Researcher: The target is the probable chemoreceptor glutamine deamidase CheD, from Alphaproteobacteria.

Target sequence: MSEAVIAPRERMIHVGQGEHHVSDAEGVVMTTILGSCIAACIRDPGLGLGGMNHFLLPEGDGGMNEDEARRYGVNAMEILINSLLRAGARRDRLEAKLFGGGAMFDRLRNIGAENAAFAKRFLSAEGIPVVGGDTGGTLARRIRYRPTTGQAMQRLLTDADPSVFTAERKLATPPPAPSGDLELF

Starting minibinder: GHMSFAELLDAIEREFLRLGRPEQRARFEDFLMAMRAEARDFDADLRAARERGDPRKARSILRDQEEFKADAHEQAAEKFGVKVAWRPRKY

Backbone model:
């Protein structure tokens, strides 16, 4: 009979698109599901303090450009880093893992690769080493991340229907050619 | 009353459709999709433990699922203002 010791309760915290969370609480597991979006998991291993974000770069249109999309991604990353610093992290100890960036839609633009490339460049420019992760591929994935230890677990979703990632599909789909592209004199 | 994870998520969805703010719909759908994926994983893991004849693992999975349901419900309330009445089952 034997469960003589009750296992400590783990506390799940979902980190959805546009969200972030930081914690130093030992029972916390941060979870997310990713198609072409990126989760950055960043921690200070000296404090047992970490966090996760989840973001997708928006598409720049003709009047809004790649600089504005880049600024959105920079903002998502800076919010996570600043939350860690406010909680006591030292910038020079931060390390990261990156997940996501899948090529979710056959024959459409690979926004996952673009999101992954952005995240890697950002962290390199910030001097934050990427010490693990898994980006790319063609499958959605679920991530569980323990901020106190940096342990990350990934489960690839082999039967997930990519069309459930509606916002990502819209960004991957080329804009239709303008109908009524008729020139008037 | 007691609800399966899928039933709890269905109830949360119904309550969001009744009370939820339209500007939160995309975030709610992402949350709901993620929680439904977790529910399917619990079901698959439970099936695998039962097929291997491992009842201690099966009970551990059921207990973990009940804690996960509580966390999901709490976050639905915190993020979207959606609460439903339910009771966790003991295993």
């Amino acid at each position: 009979m034997s469960e003589a010791v009750i296992a400590p309760r783990e506390r799940m915290i979902h980190v959805g698109q546009g969200e972030h969370h930081v914690s130093d609480a030992e029972g916390v597991v941060m979870t997310t599901i990713l198609g072409s979006c990126i989760a950055a998991c960043i921690r200070d291993p000296g404090l047992g303090l970490g966090g996760m974000n989840h973001f997708l770069l928006p598409e720049g249109d003709g009047g809004m450009n790649e600089d504005e999309a880049r600024r959105y991604g920079v903002n998502a990353m800076e919010i996570l880093i600043n939350s860690l610093l406010r909680a006591g992290a030292r910038r020079d100890r931060l390390e990261a893992k990156l997940f996501g960036g899948g090529a979710m839609f056959d024959r459409l633009r690979n926004i996952g690769a673009e999101n992954a490339a952005f995240a890697k460049r950002f962290l390199s420019a910030e001097g934050i080493p990427v010490v693990g992760g898994d980006t790319g591929g063609t499958l959605a994935r679920r991530i569980r991340y323990r901020p106190t230890t940096g342990q990350a677990m990934q489960r690839l979703l082999t039967d997930a229907d990519p069309s459930v990632f509606t916002a990502e599909r819209k960004l991957a789909t080329p804009p239709p050619a303008p109908s009524g592209d008729l020139e008037l004199f | 009353g007691h609800m399966s994870f899928a039933e709890l998520l269905d109830a949360i969805e119904r309550e969001f459709l009744r009370l939820g703010r339209p500007e939160q719909r995309a975030r709610f759908e992402d949350f709901l999709m993620a929680m439904r994926a977790e529910a399917r994983d619990f079901d698959a893991d439970l099936r695998a433990a039962r097929e291997r004849g491992d009842p201690r693992k099966a009970r551990s999975i059921l207990r973990d699922q009940e804690e996960f349901k509580a966390d999901a419900h709490e976050q639905a309330a915190e993020k979207f203002g959606v609460k439903v009445a339910w009771r966790p089952r003991k295993y």

Modeller: Every structure and outcome here comes from a computational prediction, and none is a measurement.

Researcher: The first candidate combines p.Asp45Phe and p.Arg56Tyr. The binder's Asp45 grazes target Arg155, and its Arg56 has no lasting contact. Is this a predicted upgrade or downgrade?

Modeller: A large downgrade. The complex can no longer be placed reliably, so the new contacts are unknown. Each swap trades a charge for an aromatic ring, and neither can be blamed individually.

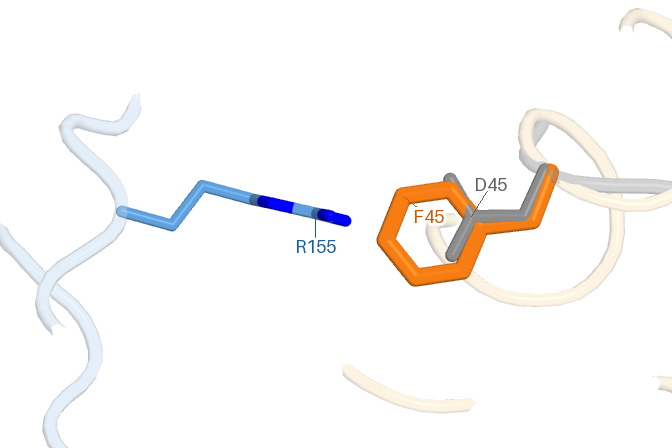
The p.Asp45Phe swap, overlaid on the starting pose near target Arg155, with the old side chain gray, the new one orange and target residues blue. The close-ups each come from a single predicted structure, whose polar contacts are dashed; the discussion ignores those that don't recur across predictions.

Researcher: Binder Met35, in helix 2, rests against Met12 and His14 on a target strand. Does p.Met35Leu improve the modelled fit?

Modeller: No, predicted binding worsens. Leu35 keeps no consistent contact. It is hydrophobic too, but shorter and branched, so it probably lacks methionine's reach.

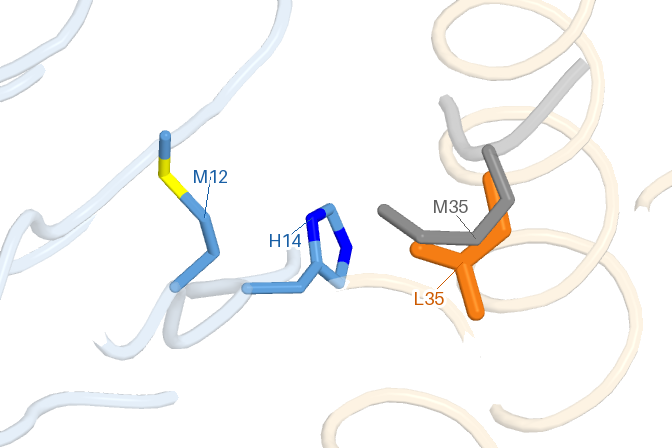
The p.Met35Leu swap beside target Met12 and His14.

Researcher: Would p.Met35Gln, at that same spot against target Met12 and His14, be a predicted gain or loss?

Modeller: A loss. Gln35 only brushes His14 and loses Met12. Glutamine has similar length, but its polar tip seems a poor partner for this patch.

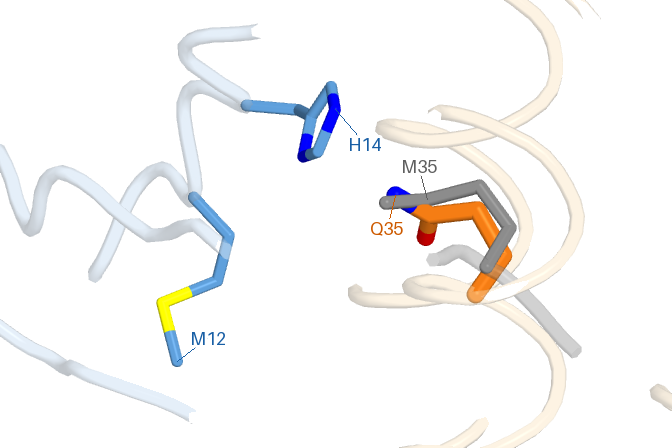
The p.Met35Gln swap with target Met12 and His14.

Researcher: Binder Gln75, in helix 3, hydrogen-bonds to the backbone of target Met12 and His14 and lies against Ile13. Would p.Gln75His make computed binding worse or better?

Modeller: Much worse, with no dependable binding arrangement. Glutamine's amide can donate and accept hydrogen bonds along a strand edge. A rigid ring may take up that space without matching the geometry.

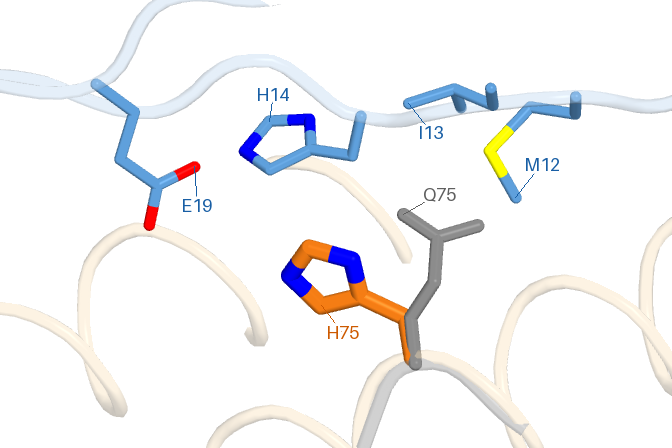
The p.Gln75His swap, overlaid on the starting pose beside target Met12, Ile13, His14 and Glu19.

Researcher: Next is p.Asp45Glu with p.Phe68Trp. Binder Asp45 skims target Arg155, while Phe68, in helix 3, leans on target Met12. Is the pair a predicted upgrade or downgrade?

Modeller: An upgrade, and it becomes the current lead. Trp68 keeps Met12 and also reaches target Val29, Thr31 and Arg144, while binder Asp71 gains a salt bridge to target Arg11. Glu45 has no stable partner here. The larger ring plausibly covers more surface, though the swaps come together and neither can take sole credit.

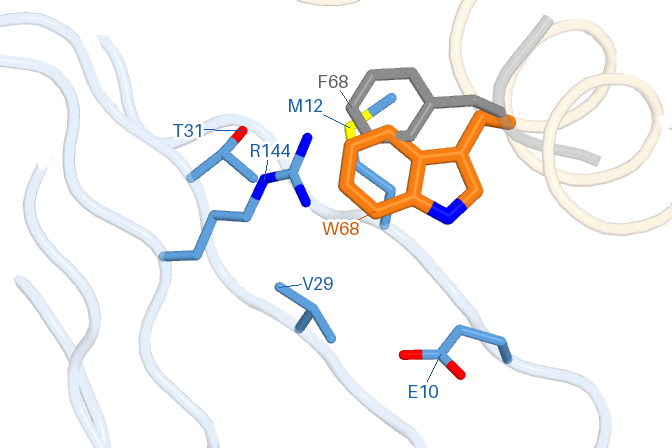
The p.Phe68Trp swap among target Glu10, Met12, Val29, Thr31 and Arg144.

Researcher: In helix 2 of the current lead, Glu38 forms salt bridges with target Arg142 and Arg144. Does p.Glu38Gln improve predicted complementarity?

Modeller: No, predicted binding worsens sharply, and the binder's placement becomes uncertain. Glutamine keeps nearly the same shape without the charge, which suggests these arginines need an acidic partner here.

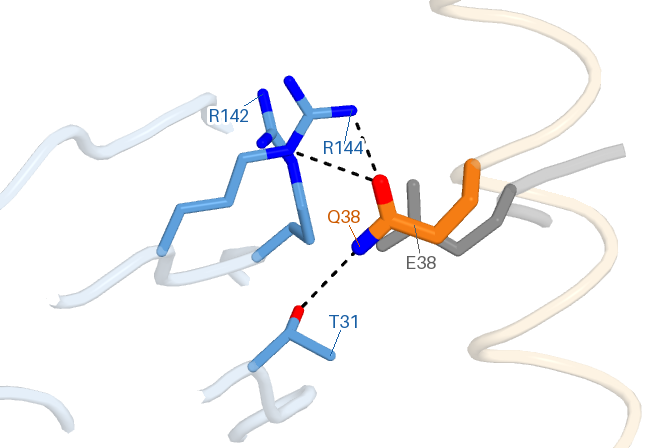
The p.Glu38Gln swap near target Thr31, Arg142 and Arg144.

Researcher: Binder Gln75 still bonds to the target backbone at Met12 and His14, alongside Ile13. Would p.Gln75Ile be a modelled gain or loss?

Modeller: A large loss, leaving no trustworthy model of the complex. Isoleucine's side chain cannot hydrogen-bond, and its branched bulk probably sits badly against the polar backbone.

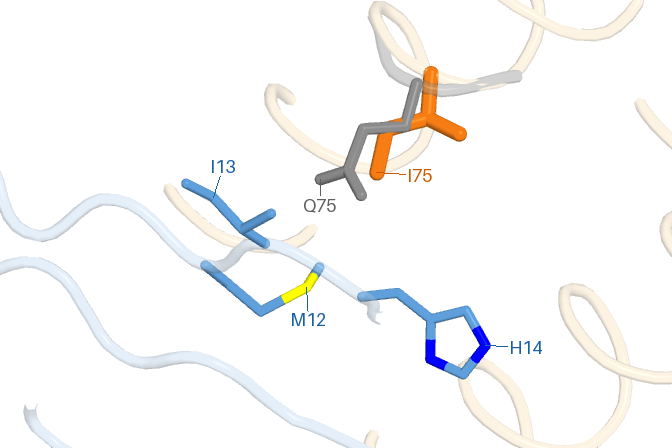
The p.Gln75Ile swap, overlaid on the current lead's pose near target Met12, Ile13 and His14.

Researcher: Binder Trp68 spans target Met12, Val29, Thr31 and Arg144. Would p.Trp68Ala be expected to make binding worse or better?

Modeller: Far worse. Ala68 makes no lasting contact. Elsewhere, binder Met35 loses target Met12, and the salt bridges from binder Glu38 to Arg142 and binder Asp71 to Arg11 disappear. Binder Asp30 and Ala34 pick up target His14, which does not compensate. The ring appears to steady the surrounding interface.

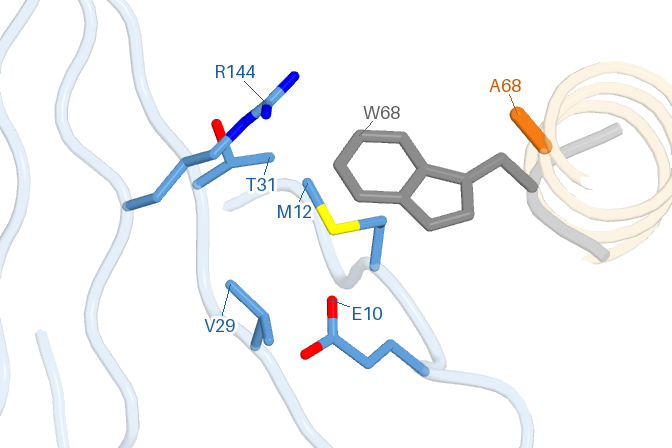
The p.Trp68Ala swap with target Glu10, Met12, Val29, Thr31 and Arg144.

Researcher: Now p.Gln75Met replaces the binder amide that bonds to the backbone of target Met12 and His14. Is it a predicted upgrade or downgrade?

Modeller: A large downgrade. Met75 touches target Met12, Ile13 and His14, but the hydrogen bonds are gone and the binder shifts. Its Asp71 and Glu74 lose salt bridges to target Arg11, and its Lys79 stops resting on target Glu19. Similar bulk without the amide apparently cannot hold the helix in register.

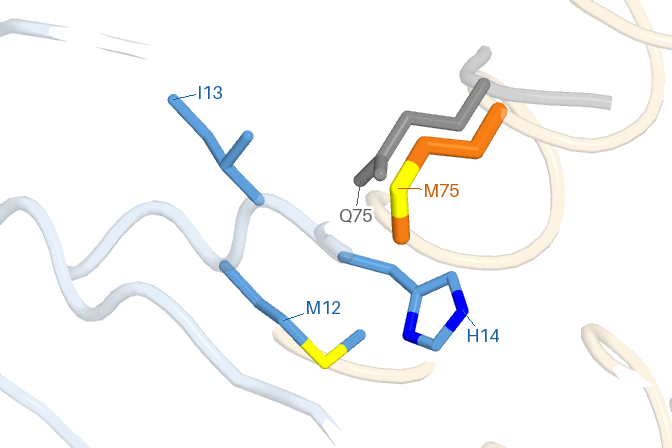
The p.Gln75Met swap against target Met12, Ile13 and His14.

Researcher: Binder Met35 still lies against target Met12 and His14. Does p.Met35Ser improve the computed interface?

Modeller: No, predicted binding falls steeply. Ser35 has no regular contact with the target. It is both short and polar, so it probably combines the shortcomings of leucine and glutamine.

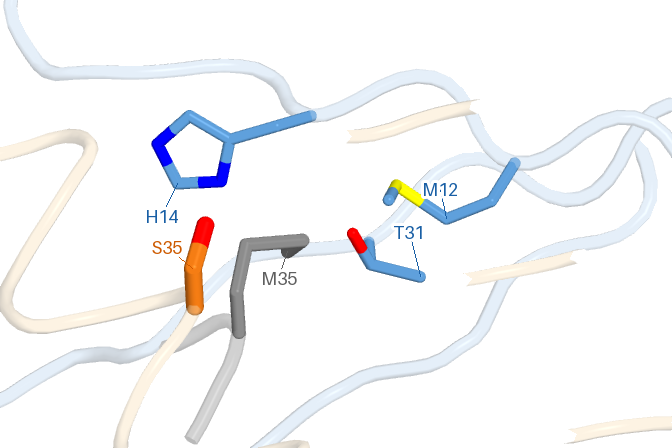
The p.Met35Ser swap near target Met12, His14 and Thr31.

Researcher: The binder's Met33, in helix 2, sits against the target's Ile33, Val164 and Phe165. Would p.Met33Leu be a predicted gain or loss?

Modeller: A gain, and it joins the current lead. Leu33 touches the same residues, while binder Lys79 stops resting on target Glu19, so the contacts do not explain the result. Leucine may suit this hydrophobic patch because it is less flexible and favors helices.

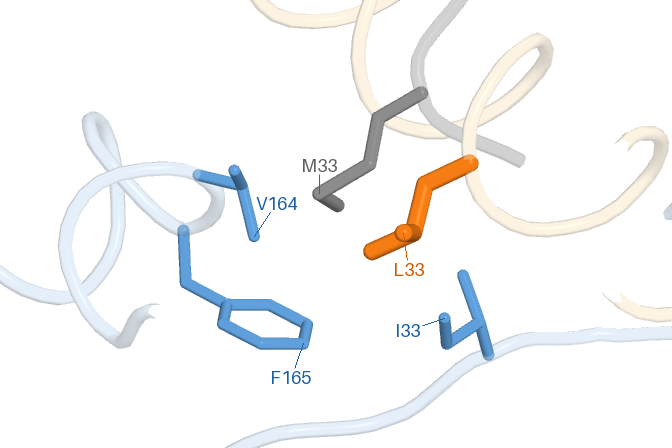
The p.Met33Leu swap beside target Ile33, Val164 and Phe165.

Researcher: Binder Glu67, in helix 3, touches target Arg9 in the starting design but has no consistent partner in the current lead. Would p.Glu67Arg make modelled binding worse or better?

Modeller: Better, so the current lead takes this swap too. Arg67 lies against Glu10 in a target loop, and binder Lys79 settles back against target Glu19. A positive side chain probably suits that acidic neighbor better, although no salt bridge is predicted between Arg67 and Glu10.

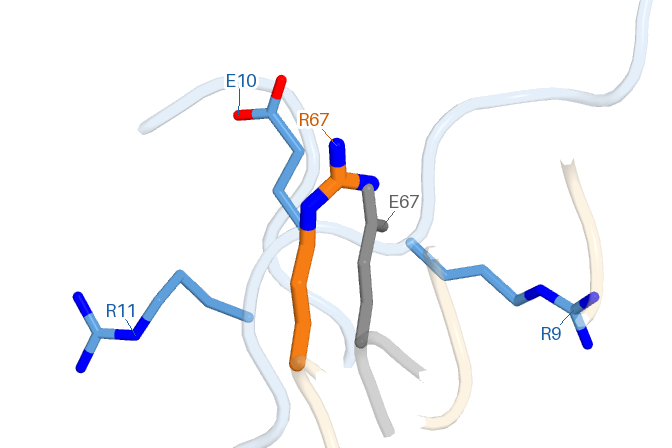
The p.Glu67Arg swap near target Arg9, Glu10 and Arg11.

Researcher: Binder Asp41, in helix 2, forms salt bridges with target Arg142, Arg144 and Arg155. Is p.Asp41Glu a predicted upgrade or downgrade?

Modeller: Neither; it is a sideways move, and the current lead keeps Asp41. Glu41 bridges only to Arg142. Binder Glu38 and Lys79 gain hydrogen bonds to target Thr31 and His14 respectively, while binder Ala37, Trp68 and Lys79 lose some packing. The charge is preserved, and these rearrangements may cancel out.

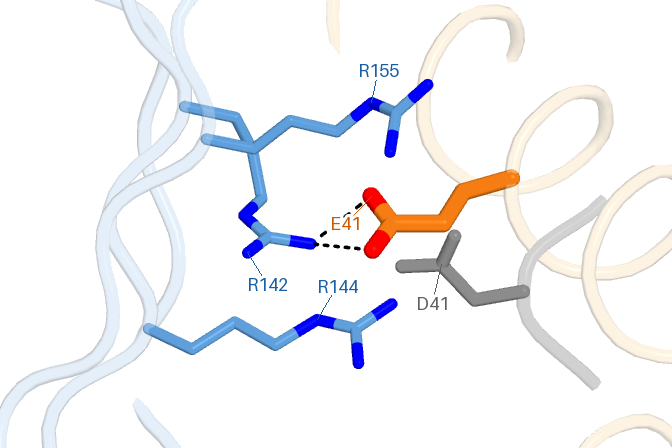
The p.Asp41Glu swap facing target Arg142, Arg144 and Arg155.

Researcher: Binder Asp71, in helix 3, nestles against target Arg11 and Met12, with a salt bridge to the former and a hydrogen bond to the latter's backbone. Does p.Asp71Asn improve the modelled fit?

Modeller: No, predicted binding worsens. Asn71 keeps the packing and hydrogen bond but loses the salt bridge, the likeliest cause. Binder Asp64 also comes close to the like-charged target Glu10, and binder Lys79 loses packing with target Glu19. New contacts from binder Trp68 to Glu10 and binder Asp41 to Arg155 do not make up the difference.

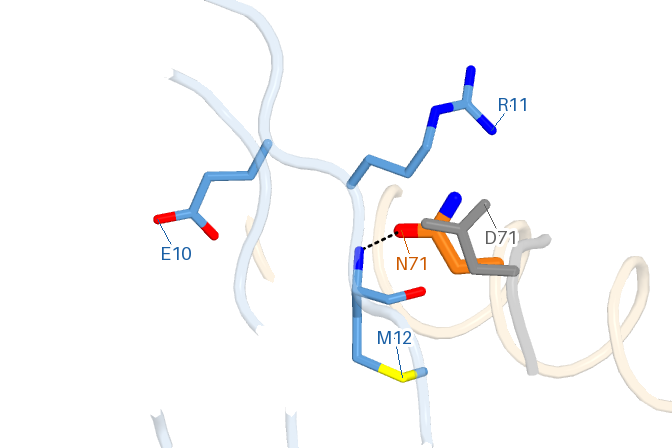
The p.Asp71Asn swap beside target Glu10, Arg11 and Met12.

Researcher: Consider p.Lys57Met with p.Gln75Ser. Binder Lys57, in helix 3, grazes target Ile6, and Gln75 bonds to the backbone of target Met12 and His14. Would the pair be a predicted gain or loss?

Modeller: Neither one, so the current lead stays. Met57 rests against target Ala4 and Ile6, while Ser75 has no persistent contact. The new packing may offset the lost hydrogen bonds, or small serine may be tolerated where bulkier replacements are not. The pair cannot distinguish these explanations.

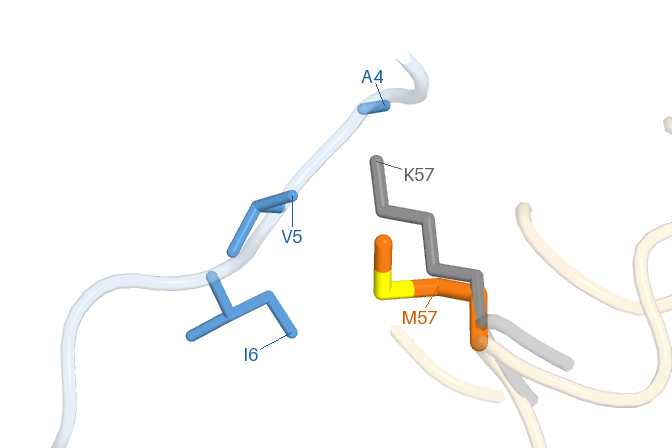
The p.Lys57Met swap near target Ala4, Val5 and Ile6.

Researcher: Which design comes out best overall?

Modeller: The one carrying p.Met33Leu, p.Asp45Glu, p.Glu67Arg and p.Phe68Trp. It is predicted to bind far better than the start, with a confidently modelled interface in which binder Glu45 and Asp64 also form salt bridges with target Arg9.

Final sequence: GHMSFAELLDAIEREFLRLGRPEQRARFEDFLLAMRAEARDFDAELRAARERGDPRKARSILRDQERWKADAHEQAAEKFGVKVAWRPRKY

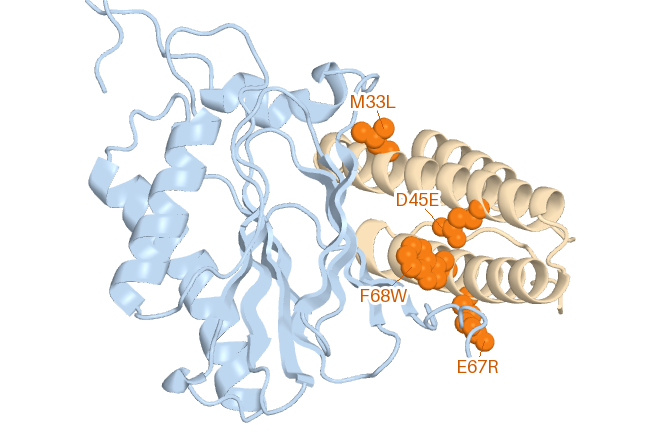
The whole final complex, with the target pale blue, the binder pale orange and side chains that differ from the start as orange spheres.

Researcher: What does this target want from a binder?

Modeller: The predictions favor acidic side chains facing its arginines: binder Glu38 against Arg142 and Arg144, aspartate or glutamate at binder position 41 beside that cluster, and binder Asp71 against Arg11. Near target Glu10, they prefer arginine to glutamate at binder position 67.

They also favor nonpolar side chains matched to each site. That means a large aromatic at binder position 68 over target Met12, Val29 and Thr31, methionine's reach at 35 toward target Met12 and His14, and leucine at 33 against target Ile33 and Val164. Glutamine at binder position 75 is the best-supported partner for the target's strand backbone.

The predictions argue against neutralizing binder positions 38 or 71, cutting away the ring at 68, making 35 shorter or polar, and filling 75 with a bulky side chain that cannot reproduce glutamine's hydrogen bonds.